Q: The target is Large ribosomal subunit protein bL12 C-terminal domain-containing protein, from Amniota.

Target sequence: MGGMVPGAVPAATAPEAAEEDIPKQKERTHFTVCLTEAKPVDKVKLIKEIKNFVQGINLVQAKKLVESLPQEIKANVAKAEAEKIKQALEAVGGTAVLE

Starting nanobody, numbered sequentially along its chain: EVQLQASGGGLVQAGGSLRLSCAASGRTYSIKDMAWFRQAPGKEREFVTAIRLIDDDTSYTDSVKGRFTISRDNAKNTVYLEMNSLKPEDTAVYYCATATPFSSIIPAGESAYAYWGQGTQVTVSS

Computed backbone of the complex, before any changes:
Amino acid sequence: MGGMVPGAVPAATAPEAAEEDIPKQKERTHFTVCLTEAKPVDKVKLIKEIKNFVQGINLVQAKKLVESLPQEIKANVAKAEAEKIKQALEAVGGTAVLE
Amino acid sequence: EVQLQASGGGLVQAGGSLRLSCAASGRTYSIKDMAWFRQAPGKEREFVTAIRLIDDDTSYTDSVKGRFTISRDNAKNTVYLEMNSLKPEDTAVYYCATATPFSSIIPAGESAYAYWGQGTQVTVSS
């Protein structure tokens, strides 16, 4: 009979934090990503990246968008998605803010 | 927030002309399309025309093609609607509206437009 080490009997752990006394401060659940600046040397990469985030935009329109900053890139998205978009734009020379 | 102020309405005789203005303020960098809608008494509000701000592409409803022209001031967040050869059926309250999400085609449905002006009355007498 294989030696099974009995698991330790777990001590009772505190349950999850209570939610009753939560201050009523609204957390933002959705964000808008705005592109405010573009480095000139990274403009081509930024134009191509914009095409990934703006549904239906073509390259000519994306170039015009980058040339007319500031511009809203994506509206009303969850925080995690907004941060991914912000980081992707920053990786290719854009300056983005979450609003 | 985007705020819109429409102006330029009035009373004209059939065959006459008017120019409407819609000035945008606030977070204007969010605006992708600016449009005019109109609502005649007892009717549903209908799309008239729109301009896409990044490339000046335009769309017109069939009943105004050739008579109405949408344009904008490059230095200001203002669009204009030049209305020529006005007909009594053009009588309506004209509203300007803005769409903030980009769409591959200029939207003609009210639900695509998030911000609306108060409207300006256009009355065309026969």

A: Every structure and outcome here comes from prediction rather than measurement.

Q: Is the p.Arg27His, p.Ile54His candidate worse at binding than the starting nanobody?

A: Yes, it is predicted to be far worse, so the start remains the incumbent. Binder Arg27 forms a salt bridge with target Glu99, and binder Ile54 rests against target Gln61. Mostly neutral histidine probably weakens that charge pairing, but the candidate cannot be placed reliably.

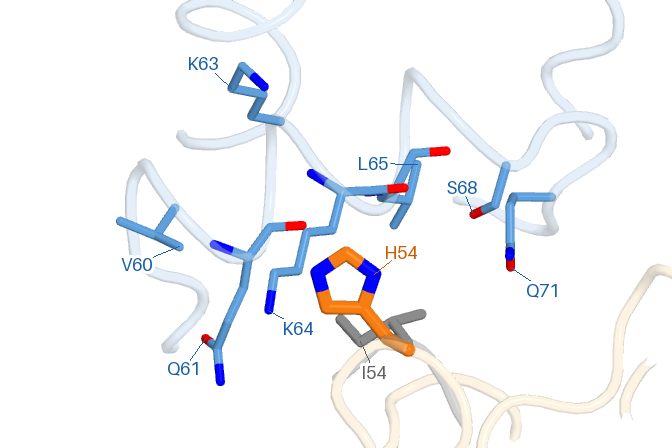
Substitution p.Ile54His, overlaid on the earlier pose near target Gln61, with the old side chain gray, the new orange and target residues blue. Each close-up shows one of several predicted models, with close polar atoms joined by dashes; the text goes by what most predictions agree on, which may be fewer bonds.

Q: Does p.Tyr29Met with p.Asp55Gln and p.Thr100Lys retain less affinity than the incumbent?

A: Yes, far less is predicted, and its position is uncertain. Binder Tyr29 lies against target Cys34, Pro70 and Glu99, hydrogen-bonding to the last, while binder Asp55 bonds to target Gln61. Methionine lacks both ring and hydroxyl, though any of these substitutions could contribute.

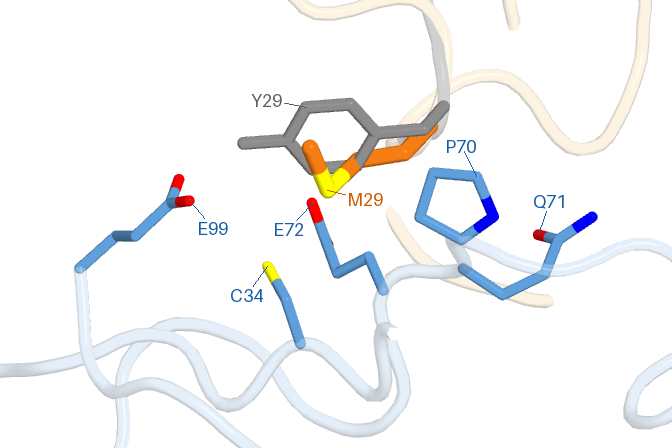
Substitution p.Tyr29Met beside target Cys34, Pro70 and Glu99.

Q: Is p.Tyr29Phe with p.Lys32Tyr and p.Thr100Ser worth synthesizing for tighter binding?

A: No, it is expected to bind far worse. Phenylalanine lacks the hydroxyl for target Glu99, and replacing binder Lys32 puts its hydrogen bonds to target Gln71 and the Glu72 backbone at risk. Without a dependable structure, these explanations are inferences.

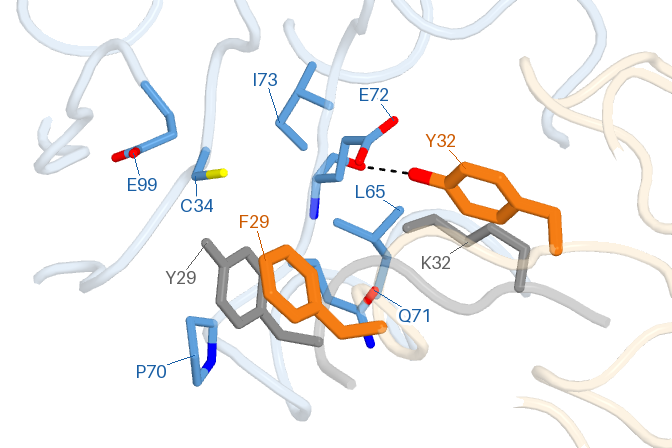
Substitutions p.Tyr29Phe and p.Lys32Tyr near target Gln71, Glu72 and Glu99.

Q: Does p.Asp33Ser with p.Ser104Pro bind worse than the incumbent?

A: No, it is predicted to bind better, and both substitutions carry forward. Binder position 33 makes no lasting target contact either way, and proline sits against target Gly56 as serine does. The contacts don't explain the gain, though proline may stiffen the binder's CDR3 loop.

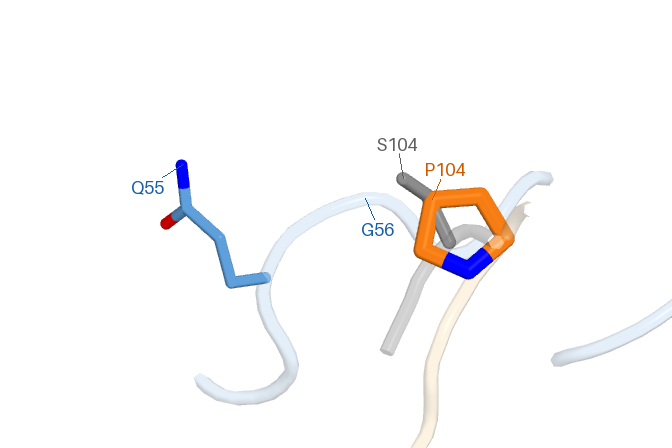
Substitution p.Ser104Pro beside target Gln55 and Gly56.

Q: Does p.Lys32Tyr with p.Glu110Pro and p.Ala112Glu hold less affinity than this new incumbent?

A: Yes, its computed affinity is lower. Binder Tyr32 hydrogen-bonds to target Glu72 but drops lysine's bond to Gln71. Binder Tyr29 loses its backbone pairing with target Glu72, which may outweigh new contacts such as binder Ile31 against target Leu65. Binder positions 110 and 112 stay off the interface.

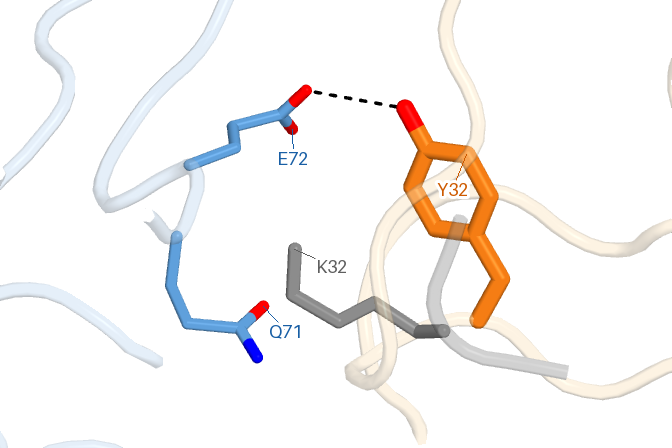
Substitution p.Lys32Tyr beside target Gln71 and Glu72.

Q: Is p.Lys32Tyr with p.Ala108Ser worth making?

A: No, modelled binding is far worse. Binder Tyr32 leans on target Glu72 without lysine's hydrogen bonds, and binder position 108 has no stable contact. The backbone bond between binder Tyr29 and target Glu72 disappears again, suggesting that it matters.

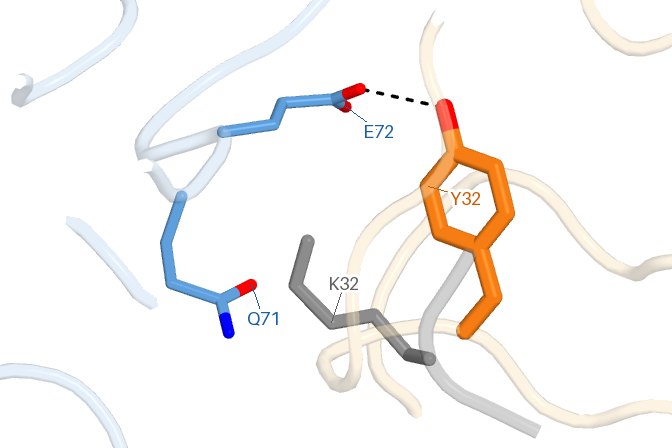
Target Gln71 and Glu72 alongside the binder's p.Lys32Tyr.

Q: Is the p.Arg27Tyr, p.Asp55Tyr, p.Phe102His candidate a poorer binder?

A: Yes, far poorer in prediction, with no trustworthy placement. It removes the binder's charges next to target Glu99 and Lys64. Binder Phe102 covers target Val54, Gly56, Ile57 and Gln61, a largely nonpolar patch that probably suits histidine less.

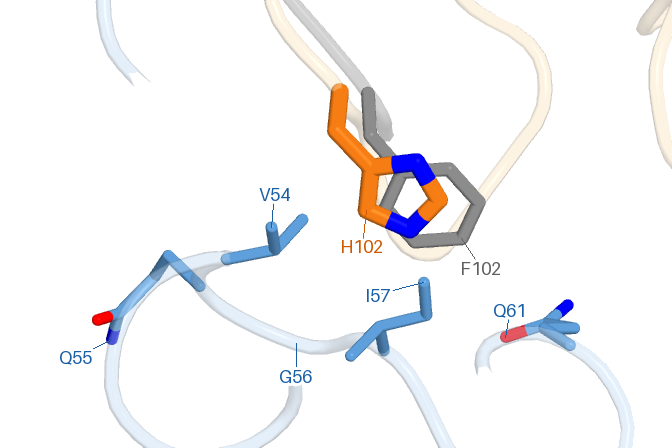
Substitution p.Phe102His, overlaid on the earlier pose near target Val54 and Ile57.

Q: Does p.Lys32Tyr with p.Pro101Lys and p.Ala112Glu retain less affinity?

A: No, it is predicted to hold far more, and becomes the incumbent. Binder Tyr32 now nestles against target Leu65 and Gln71 while keeping the bond to the Glu72 backbone. The backbones of binder Tyr29 and Ile31 gain hydrogen bonds to target Gln71, although binder Asp55 leaves target Lys64.

Binder Lys101 and Glu112 make no steady contact. Since Tyr32 also appears in losing candidates, once with Glu112, removing Pro101 may let the loops accommodate the ring, but no candidate isolates that substitution.

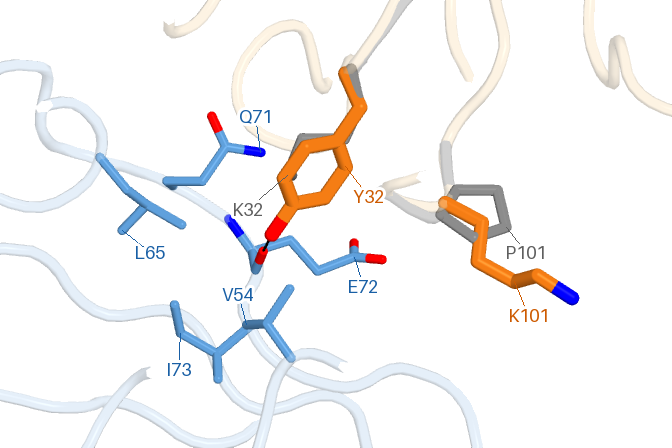
Substitutions p.Lys32Tyr and p.Pro101Lys near target Leu65, Gln71 and Glu72.

Q: Would p.Tyr32Pro with p.Pro104Gly merit synthesis?

A: No, expected binding is far weaker, and the arrangement is unresolved. Proline removes the aromatic ring against target Leu65 and may distort the binder's CDR1 loop, while glycine could loosen CDR3 beside target Gly56.

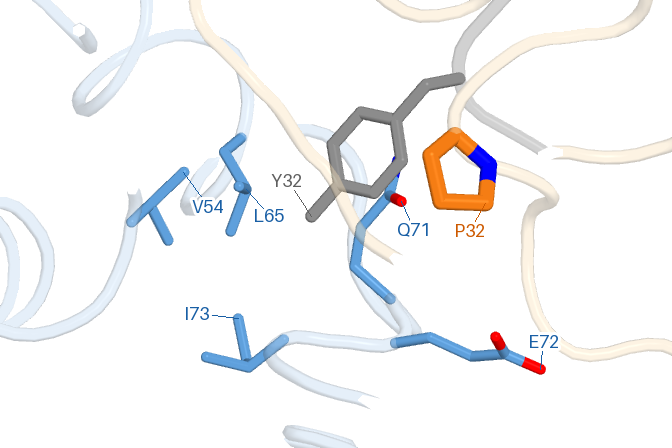
Substitution p.Tyr32Pro near target Leu65 and Gln71.

Q: Is p.Tyr32Gln with p.Arg52Gln worse at binding than the incumbent?

A: Yes, far worse by prediction, with no clear docking position. Glutamine probably cannot match tyrosine's broad contact with target Leu65 and Gln71. Binder Arg52 only grazes target Gln61, but its loss may also count.

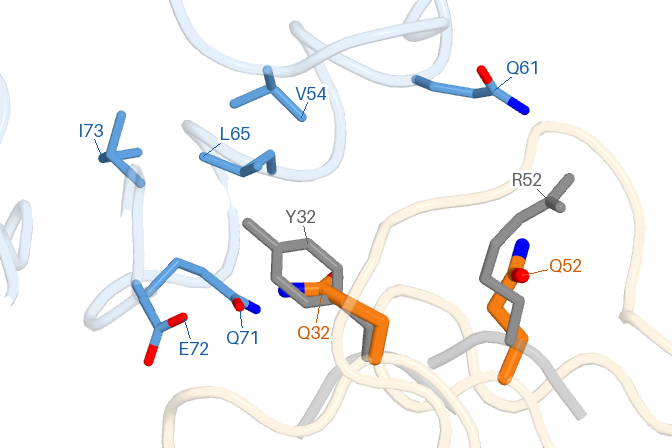
Substitutions p.Tyr32Gln and p.Arg52Gln near target Gln61, Leu65 and Gln71.

Q: Does p.Ile31Asn with p.Thr100Ser give up affinity?

A: Yes, the computed loss is large. Binder Ile31's backbone bond to target Gln71 dwindles to a faint contact, while binder position 100 still just brushes target Glu72. Asparagine has the same backbone atoms, so isoleucine's side chain may help position the loop.

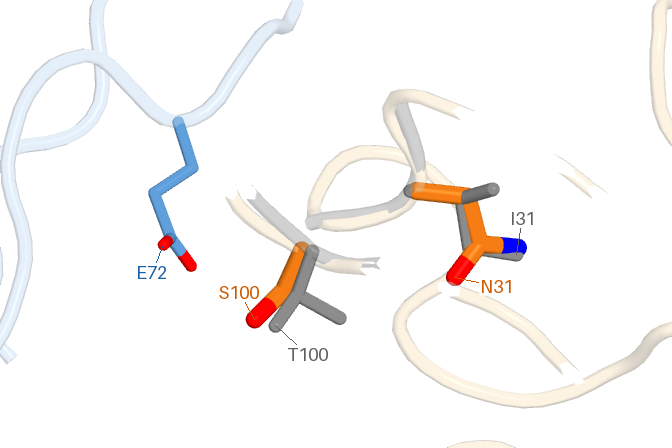
Substitutions p.Ile31Asn and p.Thr100Ser near target Glu72.

Q: For tighter binding, should I make p.Phe102Ser with p.Pro104Ser?

A: No, it is predicted to bind far worse and has no reliable pose. Small, polar serine probably leaves target Val54 and Ile57 uncovered, and reverting binder Pro104 may relax the loop at target Gly56.

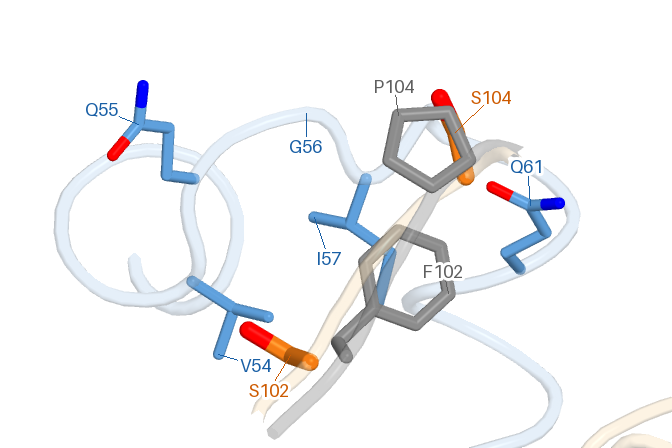
Substitutions p.Phe102Ser and p.Pro104Ser, overlaid on the earlier pose near target Val54, Gly56 and Ile57.

Q: Does p.Tyr29Asp with p.Arg52Gln bind more weakly?

A: Yes, modelled binding falls sharply, leaving the geometry in doubt. Aspartate removes the ring against target Cys34 and Pro70 and would bring negative charge near target Glu99. Repulsion is plausible, though binder Arg52 changes too.

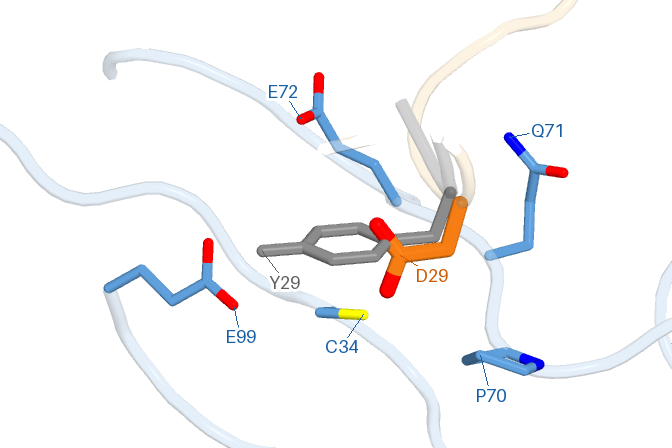
Substitution p.Tyr29Asp, overlaid on the earlier pose near target Pro70 and Glu99.

Q: Does p.Ile31Leu with p.Arg52Ser keep less affinity?

A: Yes, far less is expected, and no convincing complex emerges. Binder Ile31 bonds to target Gln71 through its backbone and binder Arg52 hardly reaches target Gln61, so direct contacts explain little. Either side chain may support loop shape.

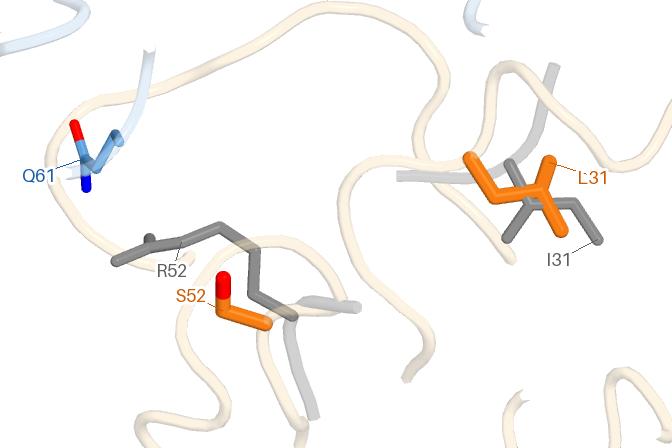
Substitutions p.Ile31Leu and p.Arg52Ser with target Gln61.

Q: Is the p.Ser30Ile, p.Ile31Thr, p.Arg52Asn candidate worth synthesizing?

A: No, predicted binding is far worse, with uncertain placement. Binder Ser30 sits against target Glu72, where bulkier isoleucine might crowd the loop. The accompanying substitutions could also disturb its bonding to target Gln71.

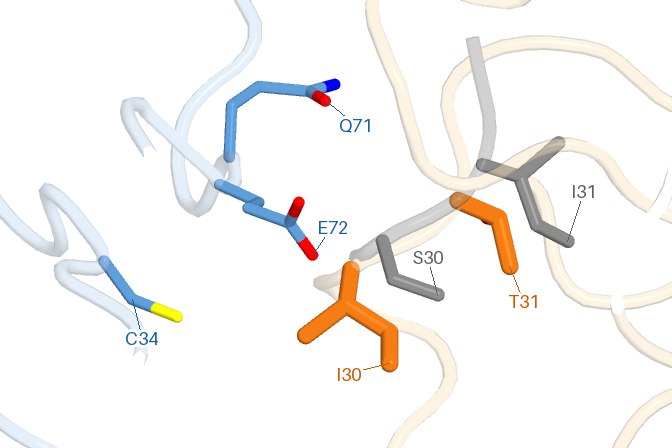
Substitutions p.Ser30Ile and p.Ile31Thr near target Gln71 and Glu72.

Q: Is p.Tyr29Ser with p.Asp55Ser worse than the incumbent?

A: Yes, computed binding is far worse, without a settled pose. Serine is probably too short to replace binder Tyr29 across target Cys34, Pro70 and Glu99, and may miss binder Asp55's hydrogen bond to target Gln61.

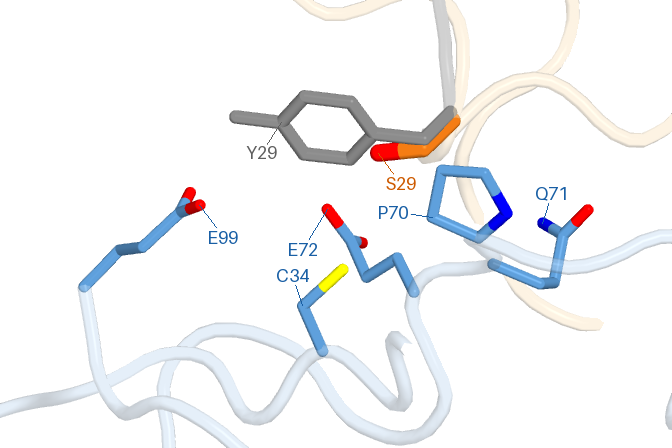
Substitution p.Tyr29Ser, overlaid on the earlier pose near target Cys34, Pro70 and Glu99.

Q: Does p.Tyr29Phe with p.Ser30Ile and p.Ile31Thr retain less affinity?

A: Yes, far less in prediction. The ring survives, but the hydroxyl for target Glu99 goes, and the neighbors facing target Glu72 and Gln71 change too. The structure is too uncertain to separate these effects.

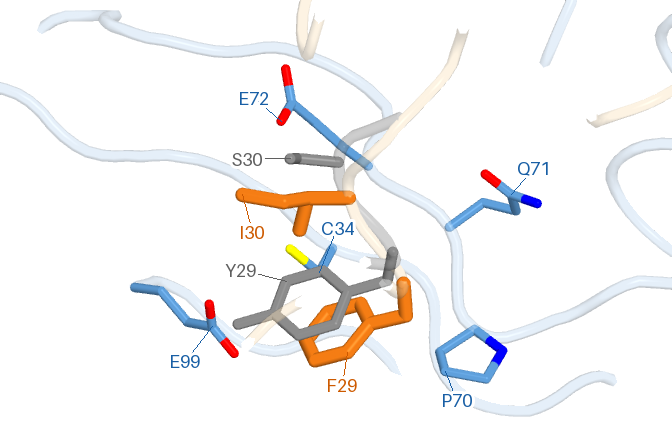
Substitutions p.Tyr29Phe and p.Ser30Ile near target Glu72 and Glu99.

Q: Would p.Tyr29Leu with p.Ser30Asn be worth making?

A: No, it is expected to bind far worse. Binder Leu29 keeps the backbone bonds and touches target Pro70, but loses target Cys34 and Glu99, suggesting that tyrosine's reach and hydroxyl matter. Binder Asn30 still meets target Glu72, while binder Asp55 trades its bond to target Gln61 for contact with Lys64.

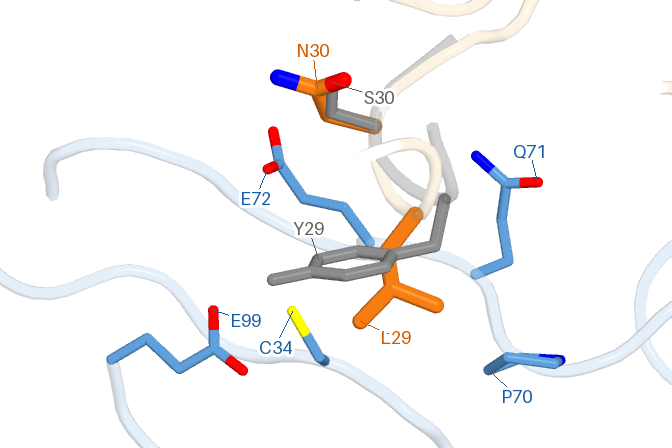
Substitutions p.Tyr29Leu and p.Ser30Asn near target Pro70, Glu72 and Glu99.

Q: Does p.Tyr32Arg with p.Phe102Ile and p.Pro104Val bind worse?

A: Yes, far worse as modelled, and it cannot be positioned with confidence. The aromatic rings facing target Leu65 and Val54 both go, along with proline's constraint beside target Gly56. Shape may matter as well as hydrophobicity.

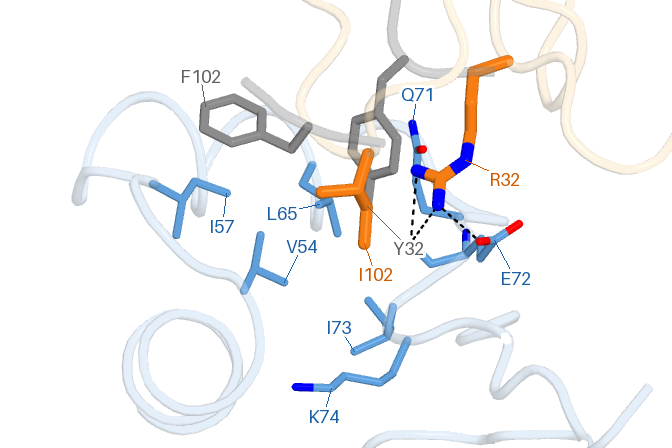
Substitutions p.Phe102Ile and p.Tyr32Arg near target Val54, Ile57 and Leu65.

Q: Which design is best overall?

A: The one carrying p.Lys32Tyr, p.Asp33Ser, p.Pro101Lys, p.Ser104Pro and p.Ala112Glu. It is predicted to bind far better than the start, with a confidently modelled interface.

Final sequence: EVQLQASGGGLVQAGGSLRLSCAASGRTYSIYSMAWFRQAPGKEREFVTAIRLIDDDTSYTDSVKGRFTISRDNAKNTVYLEMNSLKPEDTAVYYCATATKFSPIIPAGESEYAYWGQGTQVTVSS

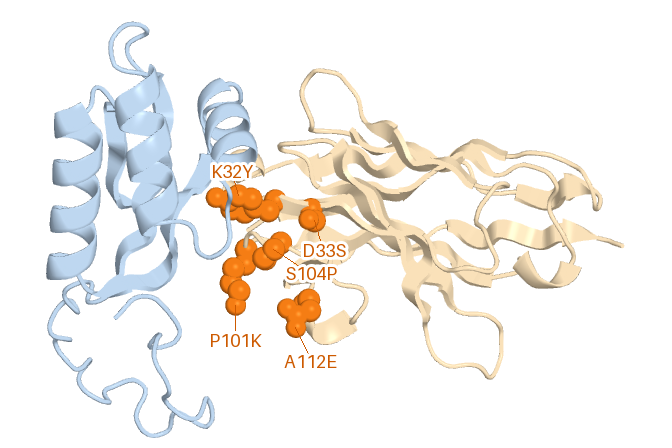
The final complex, with the target pale blue, the binder pale orange and side chains differing from the start as orange spheres.

Q: What does this target want from a binder?

A: The predictions favor a CDR1 that hydrogen-bonds along the target strand at Gln71 and Glu72. There, they favor positive Arg27 pairing with target Glu72 and Glu99, Tyr29 offering its ring to target Cys34 and Pro70 and its hydroxyl to Glu99, and the binder's small Ser30 and branched Ile31. Binder Tyr32 suits target Leu65, but is favored only alongside Lys101 and Glu112.

Elsewhere they favor the binder's nonpolar Ile54 and hydrogen-bonding Asp55 at target Gln61, aromatic Phe102 over target Val54 and Ile57, and rigid Pro104 against target Gly56. They disfavor losing the aromatic rings, disturbing the CDR1 backbone bonds or replacing binder Arg52, despite its slight contact. Because the substitutions come in groups, each single-position preference remains an inference.